# Reading the interface of a minibinder against a bacterial acetyltransferase

The target is a bacterial acetyltransferase, a ribosomal protein N-acetylase: MKVLFQTERIICREFELNDLQFFADYRALPDVAKYQSWSEYCYQDALSLFEEMQRVPFGAVGHWFQLAITTKTDSKVEASQLLGDLAVHFIDDEQIEIGFTFAPDFQGQGFASEAVLGLLTYLFTQLKPHRVIATTDAENVPSWLLLERVGFRREAHFIENVFFKGAWGSEFQYAMLASEWRPCVG

The starting design is a 67-residue minibinder: MNFGDSINLELLDAFSTEDGNIYIEYARFPNDDYYVLFIYYPDEDILEIRFFKDYESLEKFLEKLLQ

A model of the two together, with the target as the first chain:
Amino acid sequence: MKVLFQTERIICREFELNDLQFFADYRALPDVAKYQSWSEYCYQDALSLFEEMQRVPFGAVGHWFQLAITTKTDSKVEASQLLGDLAVHFIDDEQIEIGFTFAPDFQGQGFASEAVLGLLTYLFTQLKPHRVIATTDAENVPSWLLLERVGFRREAHFIENVFFKGAWGSEFQYAMLASEWRPCVG
Amino acid sequence: MNFGDSINLELLDAFSTEDGNIYIEYARFPNDDYYVLFIYYPDEDILEIRFFKDYESLEKFLEKLLQ
Repeated sequence: MKVLFQTERIICREFELNDLQFFADYRALPDVAKYQSWSEYCYQDALSLFEEMQRVPFGAVGHWFQLAITTKTDSKVEASQLLGDLAVHFIDDEQIEIGFTFAPDFQGQGFASEAVLGLLTYLFTQLKPHRVIATTDAENVPSWLLLERVGFRREAHFIENVFFKGAWGSEFQYAMLASEWRPCVG
Repeated sequence: MNFGDSINLELLDAFSTEDGNIYIEYARFPNDDYYVLFIYYPDEDILEIRFFKDYESLEKFLEKLLQ
């Protein structure tokens, strides 16, 4: 198990087998799945994703990786709480796409913003891509407000580009260049 | 160590404690009064990232960390 980074309240690390049940559980919730491509999500889906991630090293171009976001613990005997996940897609040697999903009980507490800001700091200082992107449903207001707060710039509005759940939906694509990276909202 | 290596960062200081238990790097964003602190824990191989809105807050945190 490899920790990528930690922040004031969270640890960002590679997924472990013990994460998969809770991960599958929160992905299956209707409020979480609302803007996602899946309608149902079970343990076997989480296991398949985990096994796929184990086949290649973190950072492999053309692959998606999910990173576990957990609480810190003051004691080695206390289990950390899985809060959600970050997704990282290495598009090529210079471009990375990210996503984030948090369990409802841990939304609205600043955890997602803290995790994304930490991830951007990790990426731009340790891996040094030229550019990072994120795409979200145009109606997913909490998600794209977060992206704007951490300094992403809206680059595209894809009008009715996806069909799911009985209707055509739209997406916003956001980007941040290495030269634009700042922890404050620009 | 070079945790804060970025074109957007001005490195201000880098050091380790005498016992070698932690390594510190901190930097500022040149056009902002905003700071990033990297704390590396060699025994655990863990990098911690913290942000501060001013140097005084960063300095107070470091004083507590290094007590």

The site combines a strand edge around target Gln6, a helical face from Leu117 to Gln126 with Lys128 just beyond it, and a C-terminal stretch from Ala178 to Pro183. The binder's fourth strand pairs with the edge and lays side chains on the helix, while its loops reach Lys128 and the C-terminal stretch. Every structure and outcome here is computed, with nothing measured at the bench.

Each mutant is built on and compared with the baseline, meaning the best design so far.

## 1. E48T

Binder Glu48, on the fourth strand, lies against target Gln6, hydrogen bonds to it and forms a salt bridge with target Lys72. The predicted effect of E48T is unfavorable for binding.

Threonine still touches Gln6 but makes neither polar interaction, probably because it is too short and carries no charge. We keep the glutamate.

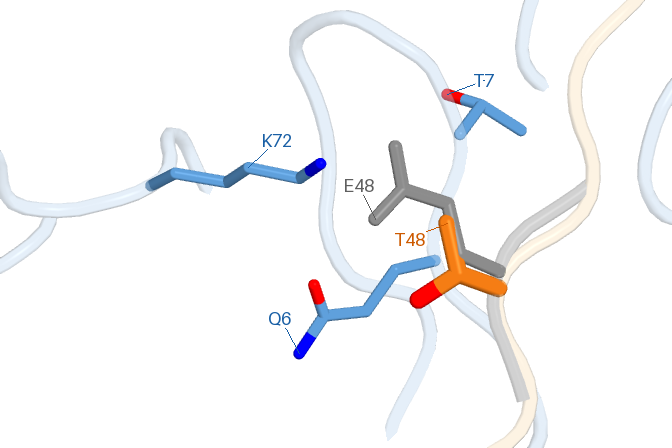
E48T beside target Gln6, Thr7 and Lys72, with the old side chain gray, the new one orange and target residues blue. These views use one predicted model apiece and draw its polar contacts as dashes; only those that persist from model to model count as bonds in the text.

## 2. D5L/E48Q

Both replacements remove an acid: binder Asp5, in the N-terminal loop, pairs with target Lys128, as Glu48 does with target Lys72. Predicted affinity is greatly diminished versus the baseline.

The binder can no longer be placed reliably, so there are no new contacts to read. Losing both salt bridges is a plausible cause, though this mutant cannot divide the blame.

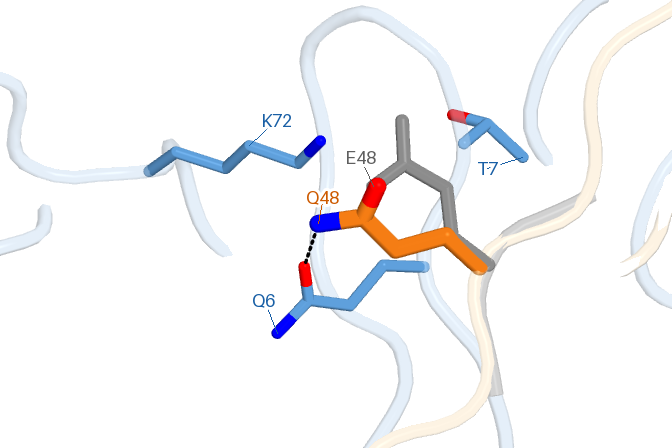
E48Q with target Gln6, Thr7 and Lys72.

## 3. V36M

Binder Val36 sits on the third strand and only grazes target Thr121. The computed affinity of V36M, set against the baseline, comes out behind.

Methionine reaches target Thr121 and Trp181, but the backbone of binder Phe3 loses its hydrogen bonds to target Thr125 and Gln126, and binder Asp5 stops packing against Lys128. The extra bulk may displace the N-terminal loop, costing more than it gains.

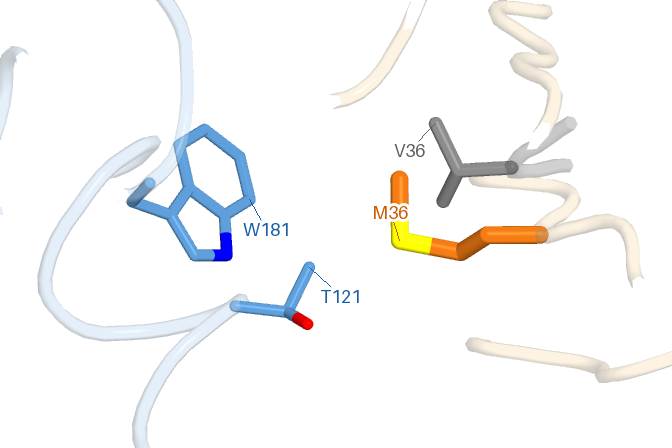
V36M with target Thr121 and Trp181.

## 4. D32S

Binder Asp32 forms a salt bridge from its loop to target Arg182. With D32S, modelled binding holds about steady.

Serine gives up the bridge and merely brushes target Pro183, and binder Asp5 loses its packing against Lys128. The Arg182 pairing seems to be worth little, as is common for salt bridges exposed to water. The baseline stays as it is.

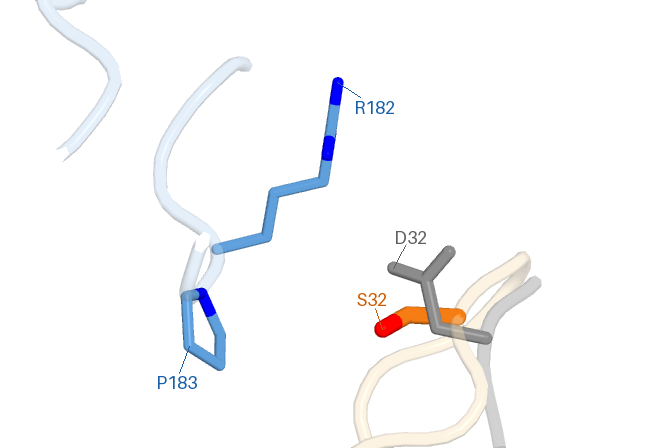
D32S with target Arg182 and Pro183.

## 5. L47Q

Binder Leu47, on the fourth strand, shares a main-chain hydrogen bond with target Gln6. The affinity of L47Q is expected to sink far below the baseline.

No dependable bound arrangement emerges. Glutamine could make the same main-chain bond, so that contact does not explain the loss; perhaps the hydrophobic leucine helps hold the strand in position.

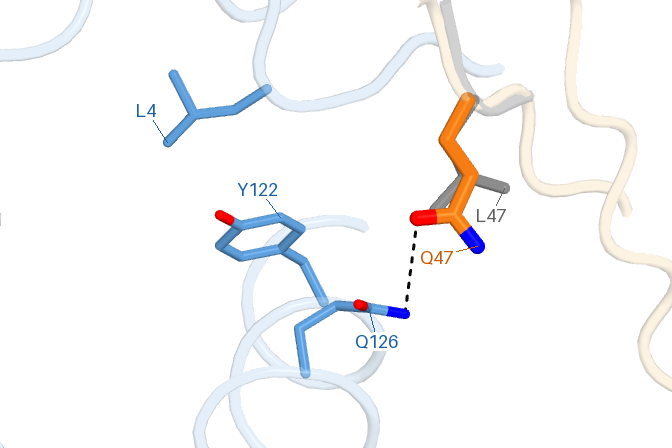
L47Q with target Leu4, Tyr122 and Gln126.

## 6. S6H

Binder Ser6, in the N-terminal loop, makes only glancing contact with target Phe124, Thr125 and Trp181. The computed effect of S6H is favorable for binding.

Histidine settles against Phe124 and Trp181 and hydrogen bonds to the backbone of target Ala178. A ring with polar nitrogens appears to suit this mix of aromatic surface and available backbone, even though binder Ile7 and Asn8 lose their packing against target Ser179 and Asn8 gives up its own bond to Ala178. S6H joins the baseline.

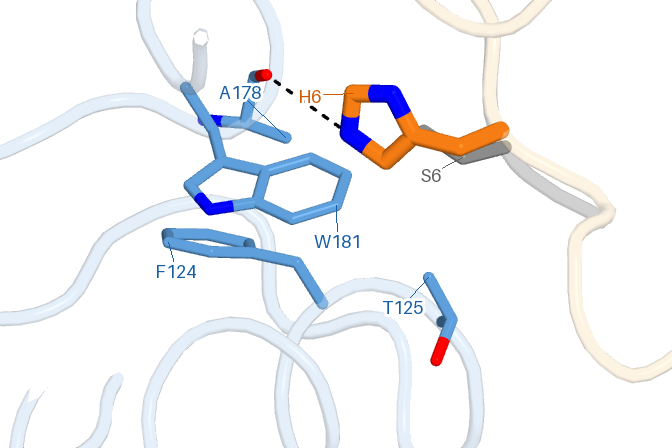
S6H with target Phe124, Thr125, Ala178 and Trp181.

## 7. P42I

Binder Pro42 lies in the loop between the third and fourth strands, with no lasting target contact. For P42I, predicted affinity is diminished versus the baseline.

Isoleucine does not engage the target either, yet contacts shift elsewhere. Among the gains, binder Tyr40 hydrogen bonds to target Gln126, while binder Phe3 loses its bonds to Thr125 and Gln126. Proline may shape the turn in a way that affects how the whole binder sits, and we keep it.

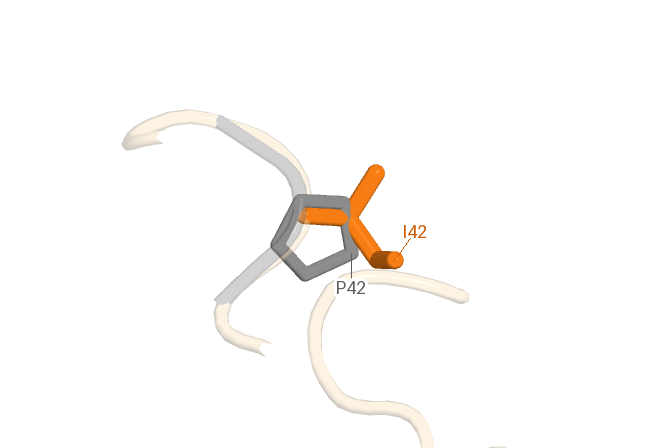
P42I, with no target residue near enough to draw.

## 8. D5N/Y41N

Binder Asp5 rests against target Lys128 in a salt bridge, and Tyr41, on the binder's third strand, just skims target Gln6. The modelled affinity of D5N/Y41N comes out far behind the baseline.

The docking becomes too uncertain to interpret. Asparagine keeps roughly the shape of aspartate without the charge, which points toward the salt bridge, but removing the tyrosine ring could also unsettle the binder's sheet.

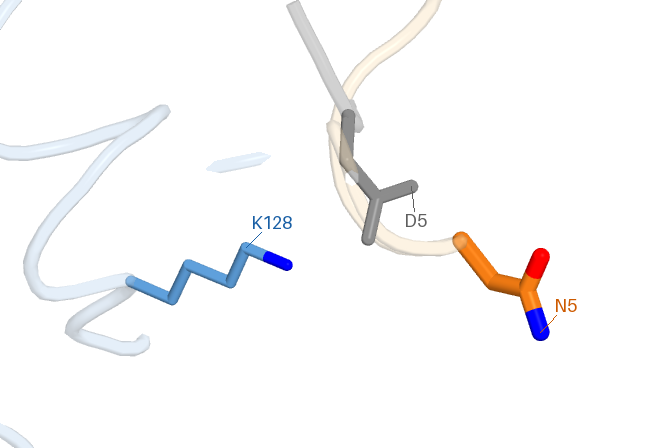
D5N with target Lys128, the mutant overlaid on the baseline pose.

## 9. L47Y/I49D

Binder Leu47 and Ile49 both pair with the backbone of target Gln6. In this baseline Leu47 also touches target Gln126, while Ile49 nestles among target Phe5, Thr121 and Tyr122. With L47Y/I49D, predicted binding drops steeply.

There is no trustworthy complex to inspect. A carboxylate in that largely hydrophobic pocket would probably be costly, and the larger tyrosine may add trouble of its own.

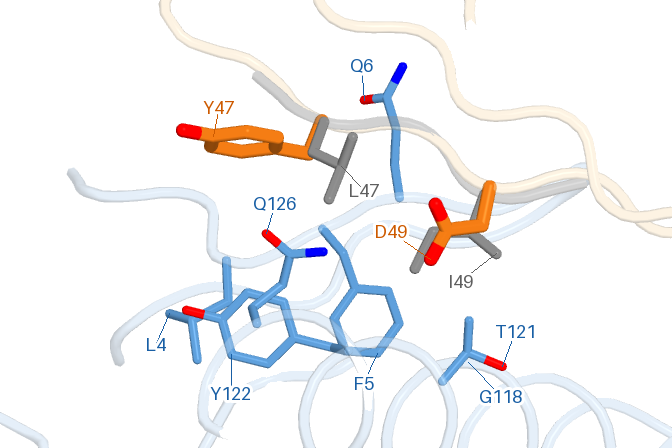
L47Y/I49D overlaid on the baseline pose, with target residues including Phe5, Gln6, Thr121, Tyr122 and Gln126.

## 10. F3Y/I49S

Binder Phe3 uses its backbone to bond to target Thr125 and Gln126, and Ile49 occupies the pocket beside target Phe5. The affinity of F3Y/I49S is expected to fall far below the baseline.

Again the binder's position is unresolved. Tyrosine could in principle keep the backbone bonds, so I suspect the small, polar serine more, although neither replacement is tested alone.

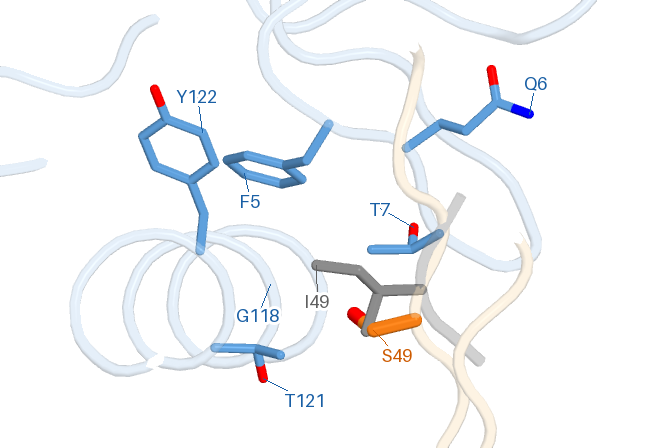
I49S with target Phe5, Gln6, Thr7, Gly118, Thr121 and Tyr122.

## 11. D5A

Here binder Asp5, the partner of target Lys128, is replaced on its own. The predicted effect of D5A is strongly unfavorable for binding.

Alanine makes no persistent target contact. Binder Phe3 also loses its bonds to target Thr125 and Gln126, and binder His6 its bond to Ala178. Asp5 therefore seems to anchor the whole loop, which fits both earlier double mutants that removed it.

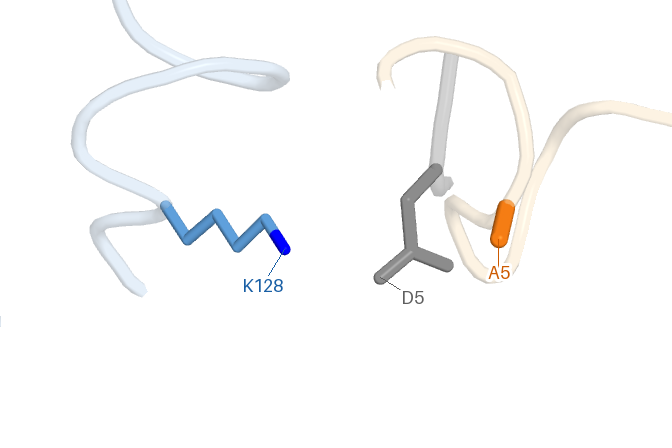
D5A with target Lys128.

## 12. F38L/I49T

Binder Phe38, on the third strand, lies across target Thr121 and Thr125, while Ile49 contacts target Phe5, Thr121 and Tyr122. For F38L/I49T, computed affinity is sharply diminished versus the baseline.

Leu38 retains only Thr125. Thr49 keeps Thr121 and the main-chain bond to target Gln6 but loses both aromatic partners, and binder Phe3 loses its hydrogen bonds too. Strand pairing apparently cannot make up for thinner hydrophobic packing, though either replacement may contribute.

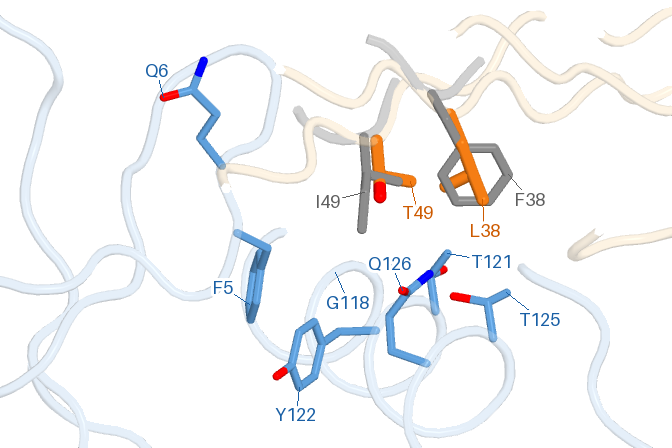
F38L/I49T with target residues including Phe5, Gln6, Thr121, Tyr122 and Thr125.

## 13. F29L/L47T

Binder Phe29 reaches from a loop to cover target Trp181, Arg182 and Pro183, and Leu47 contacts target Gln6 and Gln126. The predicted affinity of F29L/L47T comes out far behind the baseline.

Leu29 loses Trp181, and Thr47 keeps the Gln6 backbone bond but loses Gln126. The binder's N-terminal loop also shifts, with His6 meeting target Lys128 and Phe3 shedding its hydrogen bonds. Reduced packing at either replaced position could be responsible.

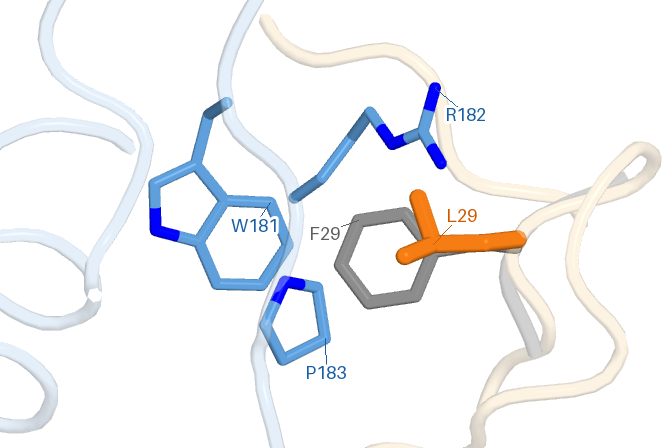
F29L with target Trp181, Arg182 and Pro183.

## 14. I7E/Y34M

Both positions lie in binder loops: Ile7 scarcely reaches target Ser179, and Tyr34 rests on target Pro183. With I7E/Y34M, modelled binding rises.

Glu7 now sits against Ser179 and Met34 maintains the Pro183 contact, while binder Phe38 lets go of target Thr125. Glutamate may suit the polar serine better, and methionine may adapt well to the proline ring, but their contributions cannot be separated. Both join S6H in the baseline.

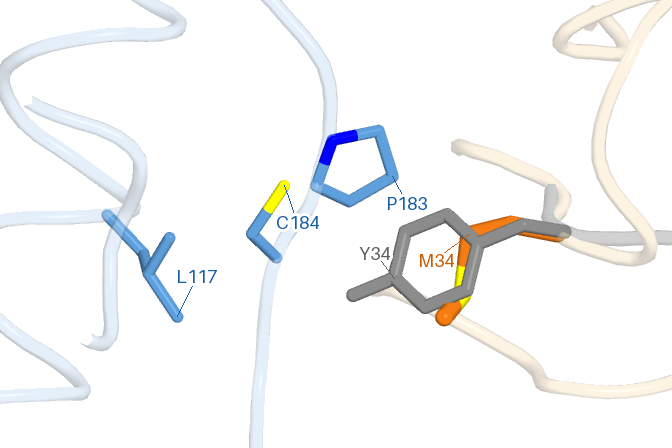
Y34M with target Leu117, Pro183 and Cys184.

## 15. E7S/I49L

Binder Glu7 touches target Ser179, and Ile49 still sits among target Phe5, Thr121 and Tyr122. The affinity of E7S/I49L is expected to sink below the baseline.

Ser7 has no stable hold on the target. Leu49 keeps Phe5, Thr121 and the strand pairing but trades Tyr122 for target Gly118. The cost could come from the lost Ser179 contact, from leucine's different branching, or from both.

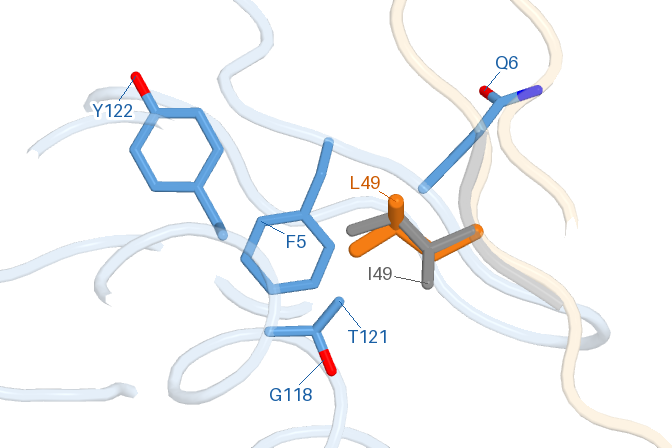
I49L with target Phe5, Gln6, Gly118, Thr121 and Tyr122.

## 16. I22Y

Binder Ile22 is a loop residue without any consistent target contact. The computed effect of I22Y is about neutral for binding.

Tyrosine likewise stays clear of the target, which probably explains the indifference. The baseline keeps isoleucine.

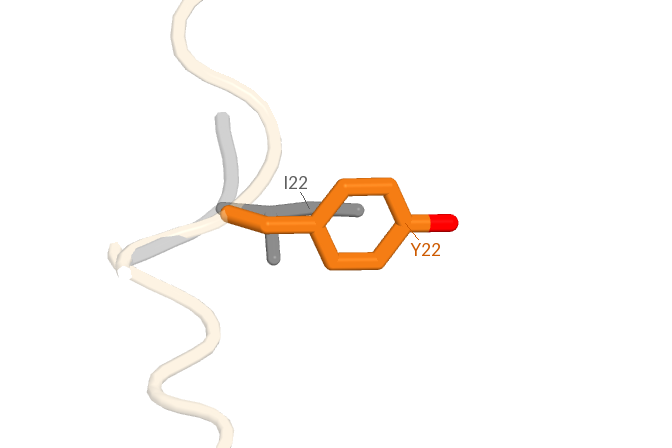
I22Y, with no target residue close enough to show.

## 17. H6N

Binder His6 lies against target Phe124 and Trp181 and bonds to the Ala178 backbone. For H6N, predicted affinity is diminished versus the baseline.

Asparagine still touches Trp181 and finds a hydrogen bond to the Phe124 backbone, but no longer packs against that residue. Binder Asn8 takes over the Ala178 bond, and both it and Glu7 lose contacts with target Ser179. With serine also trailing histidine here, the ring's broader surface is the likely advantage.

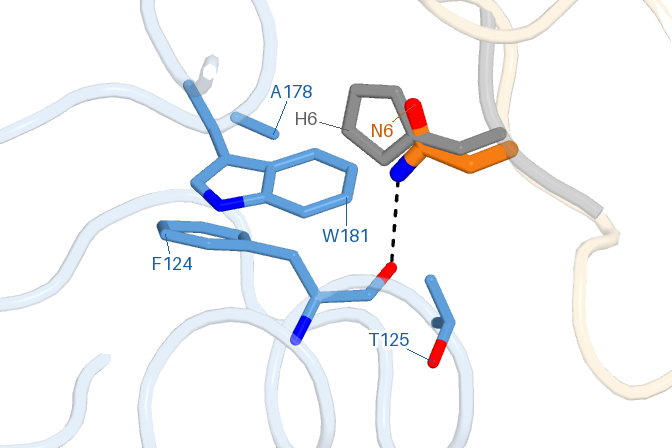
H6N with target Phe124, Thr125, Ala178 and Trp181.

## The resulting design and what the target wants

The best design carries S6H/I7E/Y34M: MNFGDHENLELLDAFSTEDGNIYIEYARFPNDDMYVLFIYYPDEDILEIRFFKDYESLEKFLEKLLQ

Its interface is modelled with confidence, and its predicted binding is far better than that of the starting design.

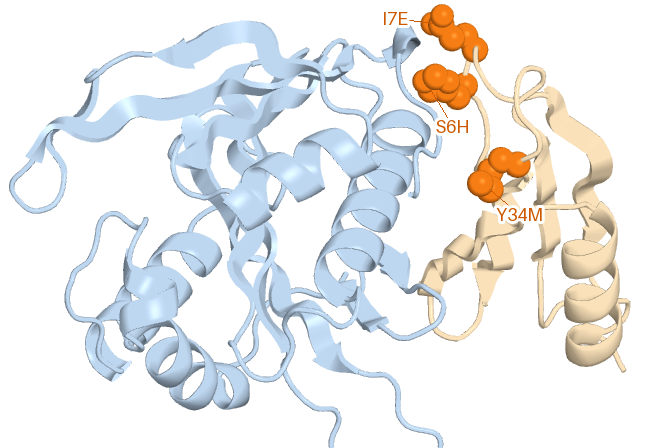
The whole final complex, with the target pale blue, the binder pale orange and the side chains that differ from the start as orange spheres.

The predictions favor a binder strand paired with target Gln6 through positions 47 and 49. They prefer leucine at 47 and a long acidic side chain at 48 to reach target Gln6 and Lys72. Position 49 appears to need a hydrophobe shaped like isoleucine for target Phe5, Thr121 and Tyr122, although it is only ever changed alongside another residue. Binder Phe29, Phe38 and the untested Phe51 extend the nonpolar surface over the helix and the C-terminal stretch, where methionine or tyrosine at 34 can cover target Pro183.

In the binder's N-terminal loop, the predictions favor aspartate at 5 for target Lys128 and histidine at 6 for target Phe124, Trp181 and the Ala178 backbone. Glutamate at 7, beside target Ser179, is favored in combination with Met34. Binder positions 22 and 32 tolerate the replacements tried.

The models argue against removing the acids at 5 and 48, putting polar or smaller side chains at 47 and 49, enlarging Val36 to methionine, or exchanging Pro42 for isoleucine. New contacts need to be weighed against what they disturb: every mutant seen to lose the backbone bonds from binder Phe3 to target Thr125 and Gln126 is predicted to bind less well, whatever it gains elsewhere.